Biochemist: The target is the stress-response A/B barrel domain-containing protein from Acrasis kona: MKFVLYLLLLCAAALCVERGQLQHIVLFKYKETTTQDQKFKMMKGLVNLKDRCTKPDGKKYILAASAGLQNSGEKFDKGLEQGFVLTFSNSYDRDYFVGLNKTAPYDRVHQDYIKEVSQLVSDVLVFDFNVLLN

The starting antibody Fv, numbered sequentially along each chain, is: VH: EVKLVESGGGLVKPGGSLKLSCAASGFDFSKYTMSWVRQTPEKRLEWVVSIASPGRIDYLDSVKGRFTVSRDNARNILYLQMTSLRSEDTAMYFCARAKFLIIYLGLDFEVWGAGTSVTVSS VL: DVLMTQTPLSLPVSLGDQASISCRSSQTLDEDDDDADLDWFLQKPGQSPKLLIYKVSNRESGVPDRFSGSGSGTDFTLKISRVEAEDLGVYYCFQSEEYPYTFGGGTKLEIK

Backbone model:
Amino acid sequence: MKFVLYLLLLCAAALCVERGQLQHIVLFKYKETTTQDQKFKMMKGLVNLKDRCTKPDGKKYILAASAGLQNSGEKFDKGLEQGFVLTFSNSYDRDYFVGLNKTAPYDRVHQDYIKEVSQLVSDVLVFDFNVLLN
Amino acid sequence: EVKLVESGGGLVKPGGSLKLSCAASGFDFSKYTMSWVRQTPEKRLEWVVSIASPGRIDYLDSVKGRFTVSRDNARNILYLQMTSLRSEDTAMYFCARAKFLIIYLGLDFEVWGAGTSVTVSS
Amino acid sequence: DVLMTQTPLSLPVSLGDQASISCRSSQTLDEDDDDADLDWFLQKPGQSPKLLIYKVSNRESGVPDRFSGSGSGTDFTLKISRVEAEDLGVYYCFQSEEYPYTFGGGTKLEIK
């Protein structure tokens, strides 16, 4: 029984990250005036987009979403406070999520979130990559 | 000090070409959507084009194929290459910066240059 | 295209009066909240436009609290509680919610 549970955990981990998938990494730094309650709301709100965001056909397309607080002591954080990792199947789904412009199709649920967080942050880092090695 | 300075305006005949420049300073240029907005002689304001990056550009339909926006993030310069100019392109051209970071699609023009004048006349 | 209609075109006032400027869009800008990408600008003679209000009701830094914005759907209003000489000029509304992004025709605030 233990061996079967260990195998299932390994299989689940392997299925969560696959070559060719796109990892969308977002880091926020907040304004000094932004309250802790606001910061928590924004952190929870971004992760909840996994369940709220759909393509026009109604299908969910964010494969995974996770968030956390900066806790490295190495002092290379550059003042960024919250980190997020979102997983997409491909660059087209990422482009729909972030919005290239308002003439291309884009996710209005995500843009409504951005309307709020854009007033609270002082800096953002975004780093995207397709998984080449795992 | 956050500042935008336009240049390159002038008098040109119909069908002619002109390249506008906007020098930006006092902020991290690469993090903001930049736009060109024009004001006609009748004082009407008209959005012309916005650029976040080469793949993230919106043009007013009437200028598509005639105007090309570009940006040089290393030099903090926004450009507008105008070709096949028409009399209705006569305007004061303003460089404008969005209020919020590039992740937000809204334009909320917080920073404006003084403008550069373009006159298209035979 | 989203047409932005401003009324009145000219608004003569006495100093100290309340002023109200209307901006109406030809289609709903944001059905589910009052935080549409709808801005107000003031342009004084010989100057560039200056942002006053962003996202319907938020005052830009340095803008006096006598300016207020409100509205939702298709109807938006800029109010000045007590007009001062420095408030004179042309007011424009602007939407960037829907392509193409469009300005209103302007409202000239001037002395009676």

Structural biologist: All structures and binding changes here are computed, not measured.

Biochemist: What happens with heavy-chain G55→V and F100→T plus light-chain D35→W and S96→Q?

Structural biologist: They are predicted to be very harmful. Originally, heavy-chain F100 in CDR-H3 rests against target S118 and Q119, and light-chain S96 makes a backbone hydrogen bond to target K102. The mutant cannot be placed reliably, so the cause is unclear.

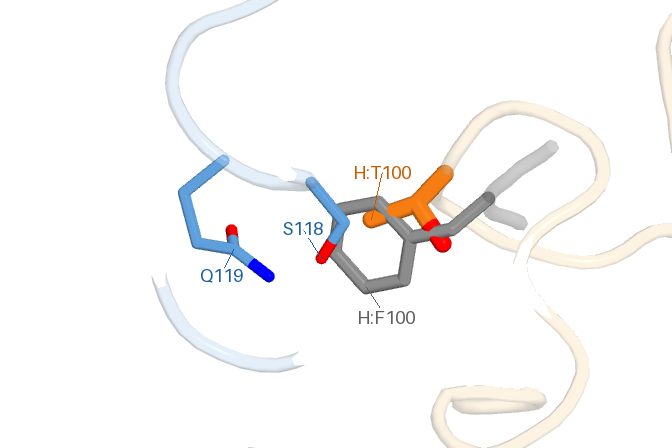
Heavy-chain F100→T beside target S118 and Q119, with the old side chain gray, the new orange and the target blue. Only one of the repeated predictions is pictured each time, with dashes for its possible hydrogen bonds; some don't hold up in repeat predictions, and the text doesn't count them.

Biochemist: And heavy-chain F100→H with light-chain D30→N, D35→N and A36→I?

Structural biologist: This set is predicted to be helpful and becomes the template for further substitutions. In CDR-L1, N30 gains a hydrogen bond to target D112, while N35 settles against target D112 and K115. Neutral amides plausibly suit that acidic neighbor better than aspartates. Heavy-chain H100 still touches target S118.

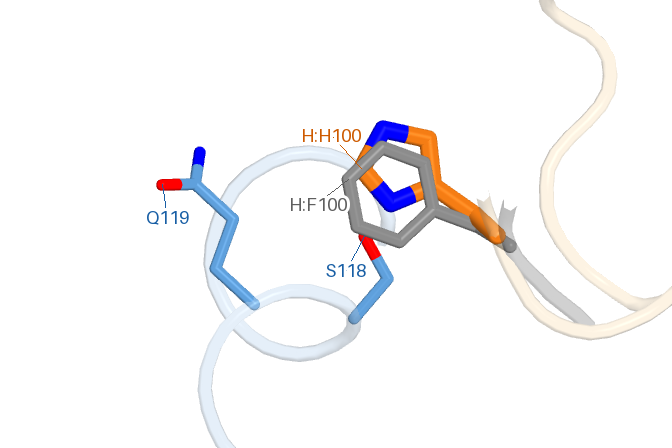
Heavy-chain F100→H beside target S118 and Q119.

Biochemist: What about heavy-chain K31→Y, I103→Y and L105→Q with light-chain Y101→M?

Structural biologist: Severely harmful, by prediction, with no dependable pose. In the template, heavy-chain K31 in CDR-H1 forms a salt bridge with target D123, which tyrosine cannot. Heavy-chain I103 meets hydrophobic target I114 and V124, and heavy-chain L105 lies against target K102, Y106 and Q111. More polar replacements may fit poorly.

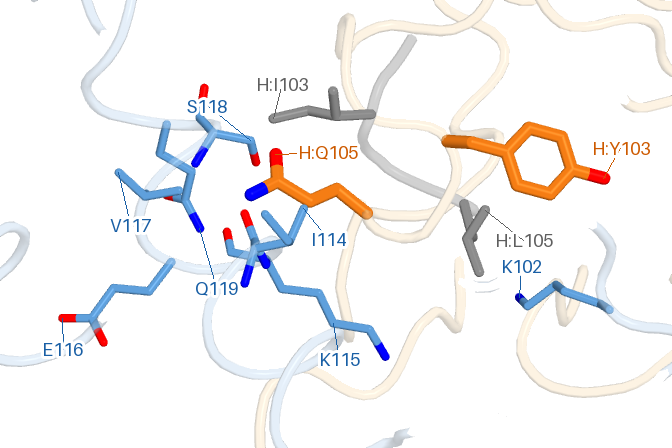
Heavy-chain L105→Q and I103→Y overlaid on the template pose, near target K102, I114 and K115.

Biochemist: Heavy-chain I103→L and Y104→M, with light-chain N30→I and Y101→L?

Structural biologist: These are predicted to be very harmful. The pose shifts: heavy-chain residue 103 leaves target I114 and V124 for K115 and S118, while its neighbor M104 moves to target G99 and Q111. Both light-chain positions lose their contacts.

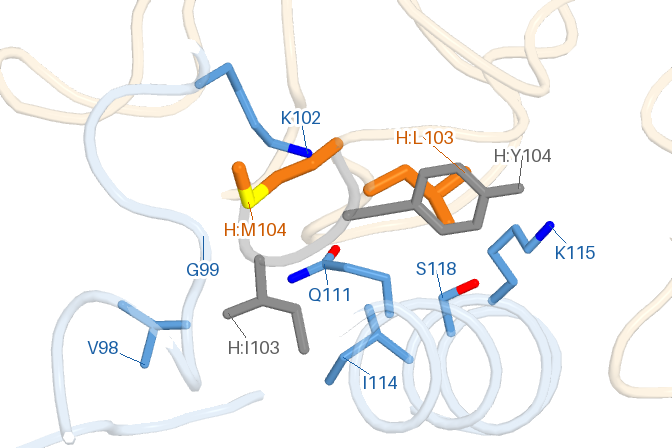
Heavy-chain Y104→M and I103→L among target G99, Q111, I114, K115 and S118.

Biochemist: How do heavy-chain K31→L and I103→V fare?

Structural biologist: The pair is predicted to be highly harmful, leaving no trustworthy pose. Leucine cannot keep the salt bridge to target D123, and valine may be too short for target I114 and V124. Either could be responsible.

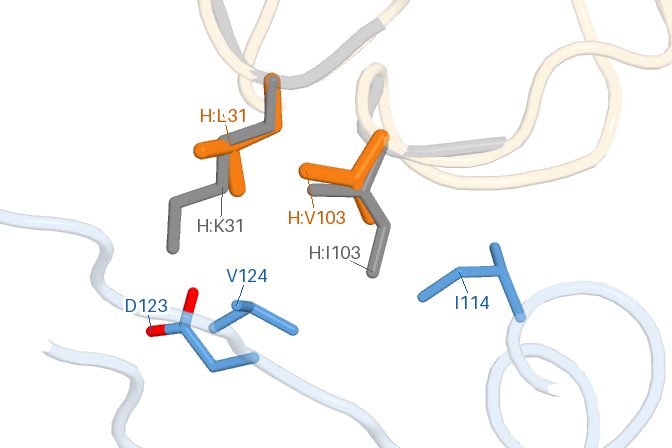
Heavy-chain I103→V and K31→L overlaid on the template pose, with target I114, D123 and V124.

Biochemist: And heavy-chain R56→Y with light-chain E98→Q?

Structural biologist: The predicted effect is very harmful. In CDR-H2, tyrosine still touches target L100 but loses arginine's hydrogen bonds to the target backbone at G99 and L100. In CDR-L3, glutamine gives up the salt bridge to target R108. One or both polar anchors probably matter.

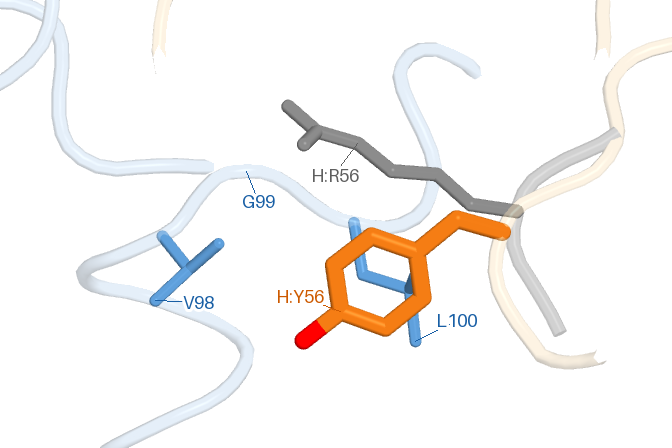
Heavy-chain R56→Y beside target V98, G99 and L100.

Biochemist: What of heavy-chain D58→Q and G106→D with light-chain N30→H and D37→E?

Structural biologist: They are predicted to be strongly harmful. Heavy-chain D106 gains salt bridges to target K102 and K115, light-chain residue 37 loses its bridge to that same K115, and light-chain H30 keeps the bond to target D112. These contacts hardly explain so large a drop.

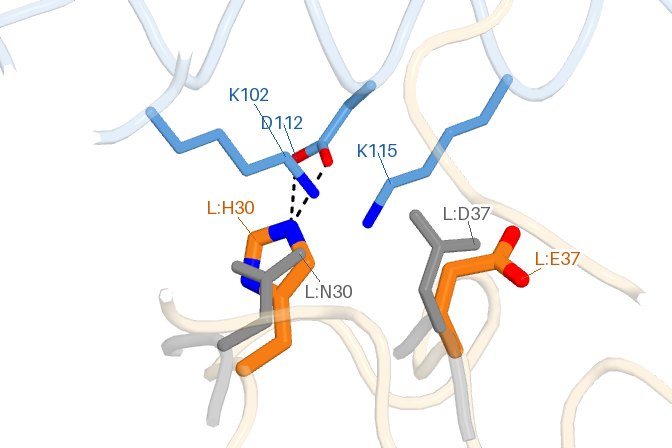
Light-chain N30→H and D37→E with target K102, D112 and K115.

Biochemist: Heavy-chain R56→L and I103→L, plus light-chain D37→G and Y101→F?

Structural biologist: This mutant is predicted to be very harmful, and its placement is uncertain. It removes the arginine that bonds to the target backbone and the aspartate paired with target K115, and reshapes the side chain facing target I114 and V124.

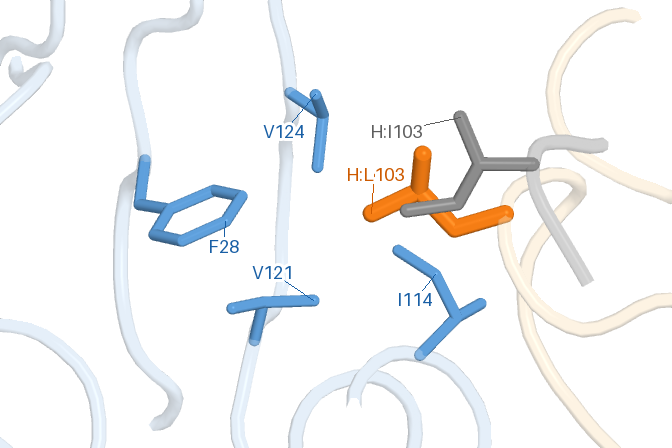
Heavy-chain I103→L near target F28, I114, V121 and V124.

Biochemist: What do light-chain N30→G, E98→D, Y99→F and Y101→P do?

Structural biologist: Together they are predicted to be harmful. Glycine loses the hydrogen bond to target D112, and proline the contact with target K102. Those seem likelier causes, since aspartate still pairs with target R108 and phenylalanine touches target K102 and T103.

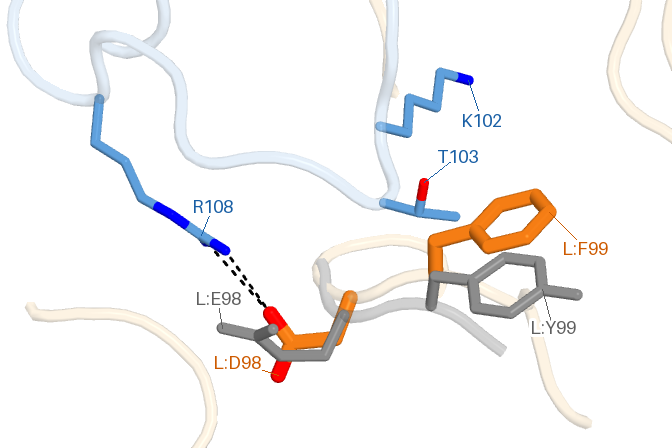
Light-chain Y99→F and E98→D with target K102, T103 and R108.

Biochemist: And heavy-chain G55→R and I102→A with light-chain D33→S and Y99→F?

Structural biologist: These are predicted to be helpful, giving a new template. Light-chain F99 reaches target K102 as well as T103. Heavy-chain residue 102 and light-chain residue 33 have no stable contact before or after, and heavy-chain R55 approaches the similarly charged target R94. The contacts leave the gain largely unexplained.

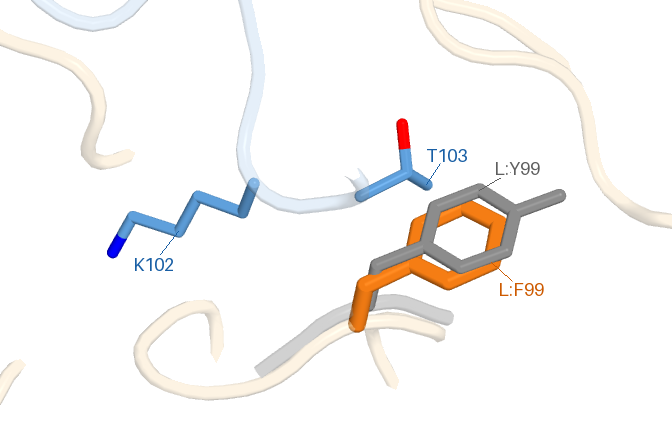
Light-chain Y99→F beside target K102 and T103.

Biochemist: How about heavy-chain H100→Q and L101→R with light-chain N30→R and N35→K?

Structural biologist: That combination is predicted to be harmful. Light-chain R30 pairs with target D112 but sits near target R108 and K115, where repulsion may outweigh the benefit. Heavy-chain residue 101 trades packing against target D123 for a bond to the backbone of target S122.

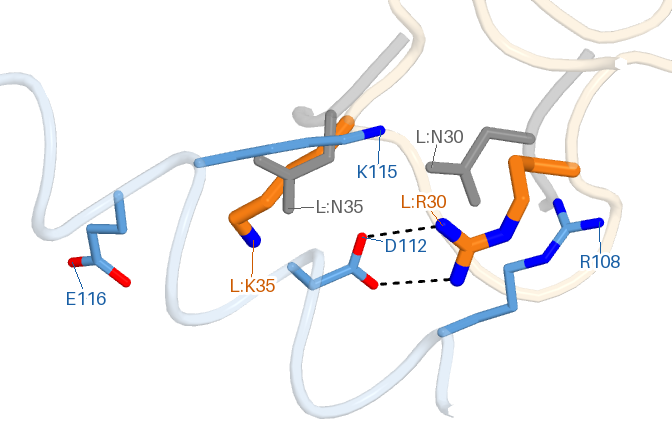
Light-chain N35→K and N30→R among target R108, D112, K115 and E116.

Biochemist: Heavy-chain L105→F with light-chain N30→D, N35→D and D37→E?

Structural biologist: Very harmful, the predictions say. Phenylalanine touches more of the target, adding G99 and Y106, but light-chain E37 loses hold of target K115. Light-chain D30 picks up that lysine, though it also puts negative charge back beside target D112.

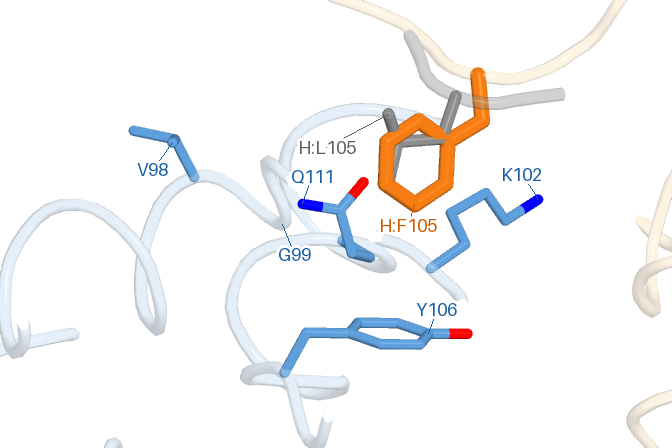
Heavy-chain L105→F among target G99, K102, Y106 and Q111.

Biochemist: What about heavy-chain I103→V with light-chain N30→D, D32→E and E98→T?

Structural biologist: They are predicted to be highly harmful. The shorter valine loses target V124 and only grazes I114. Threonine drops the salt bridge to target R108, although light-chain D30 forms one there in place of its bond to target D112.

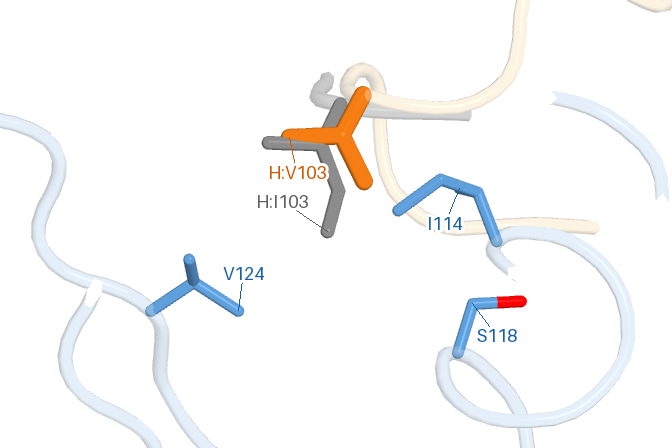
Heavy-chain I103→V with target I114, S118 and V124.

Biochemist: And heavy-chain I103→T with light-chain D32→N, N35→S and K55→D?

Structural biologist: This is predicted to be very harmful, despite a new salt bridge from D55 in CDR-L2 to target K115. Threonine keeps target I114 but misses V124, suggesting again that this patch suits isoleucine's reach and shape.

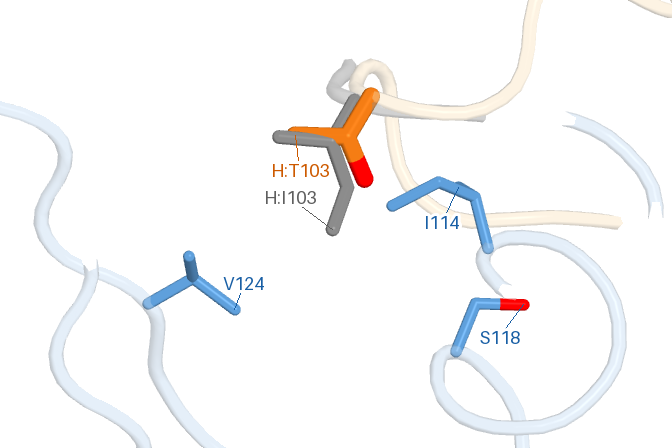
Heavy-chain I103→T with target I114, S118 and V124.

Biochemist: What comes of heavy-chain E110→A and light-chain D32→G?

Structural biologist: The pair is predicted to be helpful and joins the template. Glycine removes a negative charge near target D112, and light-chain S33 and N35 gain hydrogen bonds to target D112 and E116, respectively. Reduced repulsion is plausible, though the CDR-H3 alanine may contribute without a lasting contact.

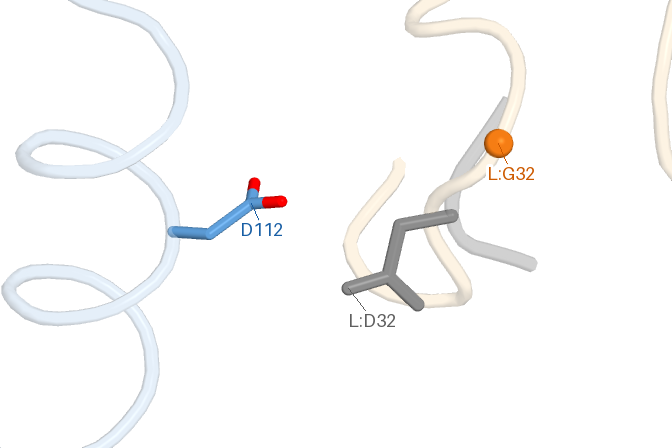
Light-chain D32→G beside target D112.

Biochemist: Heavy-chain R55→Q and L101→V, with light-chain N35→Y and E98→V?

Structural biologist: These are predicted to be strongly harmful. Tyrosine adds packing against target D112 and E116, but light-chain V98 loses the salt bridge to target R108, and heavy-chain residue 101 slips from target D123 to S122.

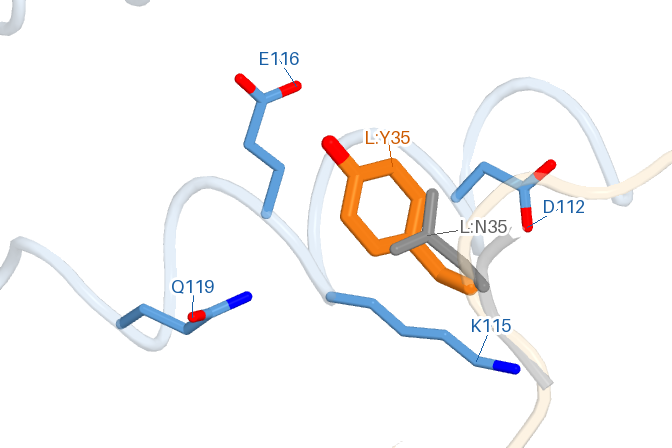
Light-chain N35→Y among target D112, K115, E116 and Q119.

Biochemist: Which design comes out best?

Structural biologist: The template carrying heavy-chain G55→R, F100→H, I102→A and E110→A, with light-chain D30→N, D32→G, D33→S, D35→N, A36→I and Y99→F. It has a confidently modelled interface and is predicted to be far better than the start: VH: EVKLVESGGGLVKPGGSLKLSCAASGFDFSKYTMSWVRQTPEKRLEWVVSIASPRRIDYLDSVKGRFTVSRDNARNILYLQMTSLRSEDTAMYFCARAKHLAIYLGLDFAVWGAGTSVTVSS VL: DVLMTQTPLSLPVSLGDQASISCRSSQTLNEGSDNIDLDWFLQKPGQSPKLLIYKVSNRESGVPDRFSGSGSGTDFTLKISRVEAEDLGVYYCFQSEEFPYTFGGGTKLEIK

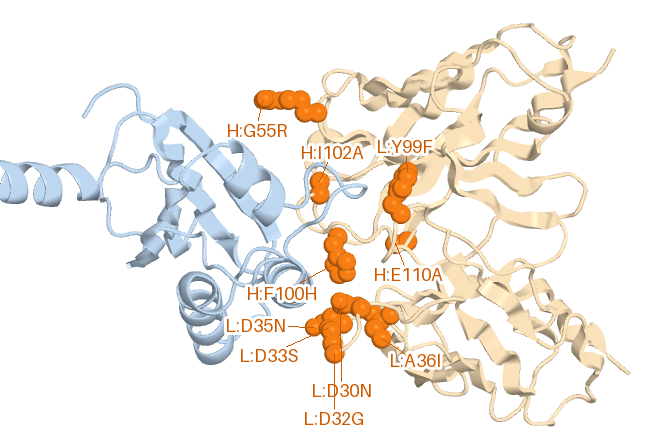
The final complex, with the target pale blue, the binder pale orange and the substituted side chains as orange spheres.

Biochemist: So what does this target want from a binder?

Structural biologist: The substitutions come in groups, so individual roles are inferred. The predictions favor close packing by CDR-H3: I103 against target I114 and V124, with heavy-chain L101, Y104 and L105 alongside. Charged anchors surround it: heavy-chain K31 for target D123, heavy-chain R56 for the target backbone near G99, light-chain D37 for target K115, and an acid at light-chain 98 for target R108. Aromatic rings at light-chain 99 and 101 cover target T103 and K102.

Near target D112 and E116, they favor neutral CDR-L1 residues: asparagine at 30 and 35, glycine at 32 and serine at 33. They argue against charging light-chain 30 or 35, removing the anchors, or replacing heavy-chain I103, even with leucine or valine.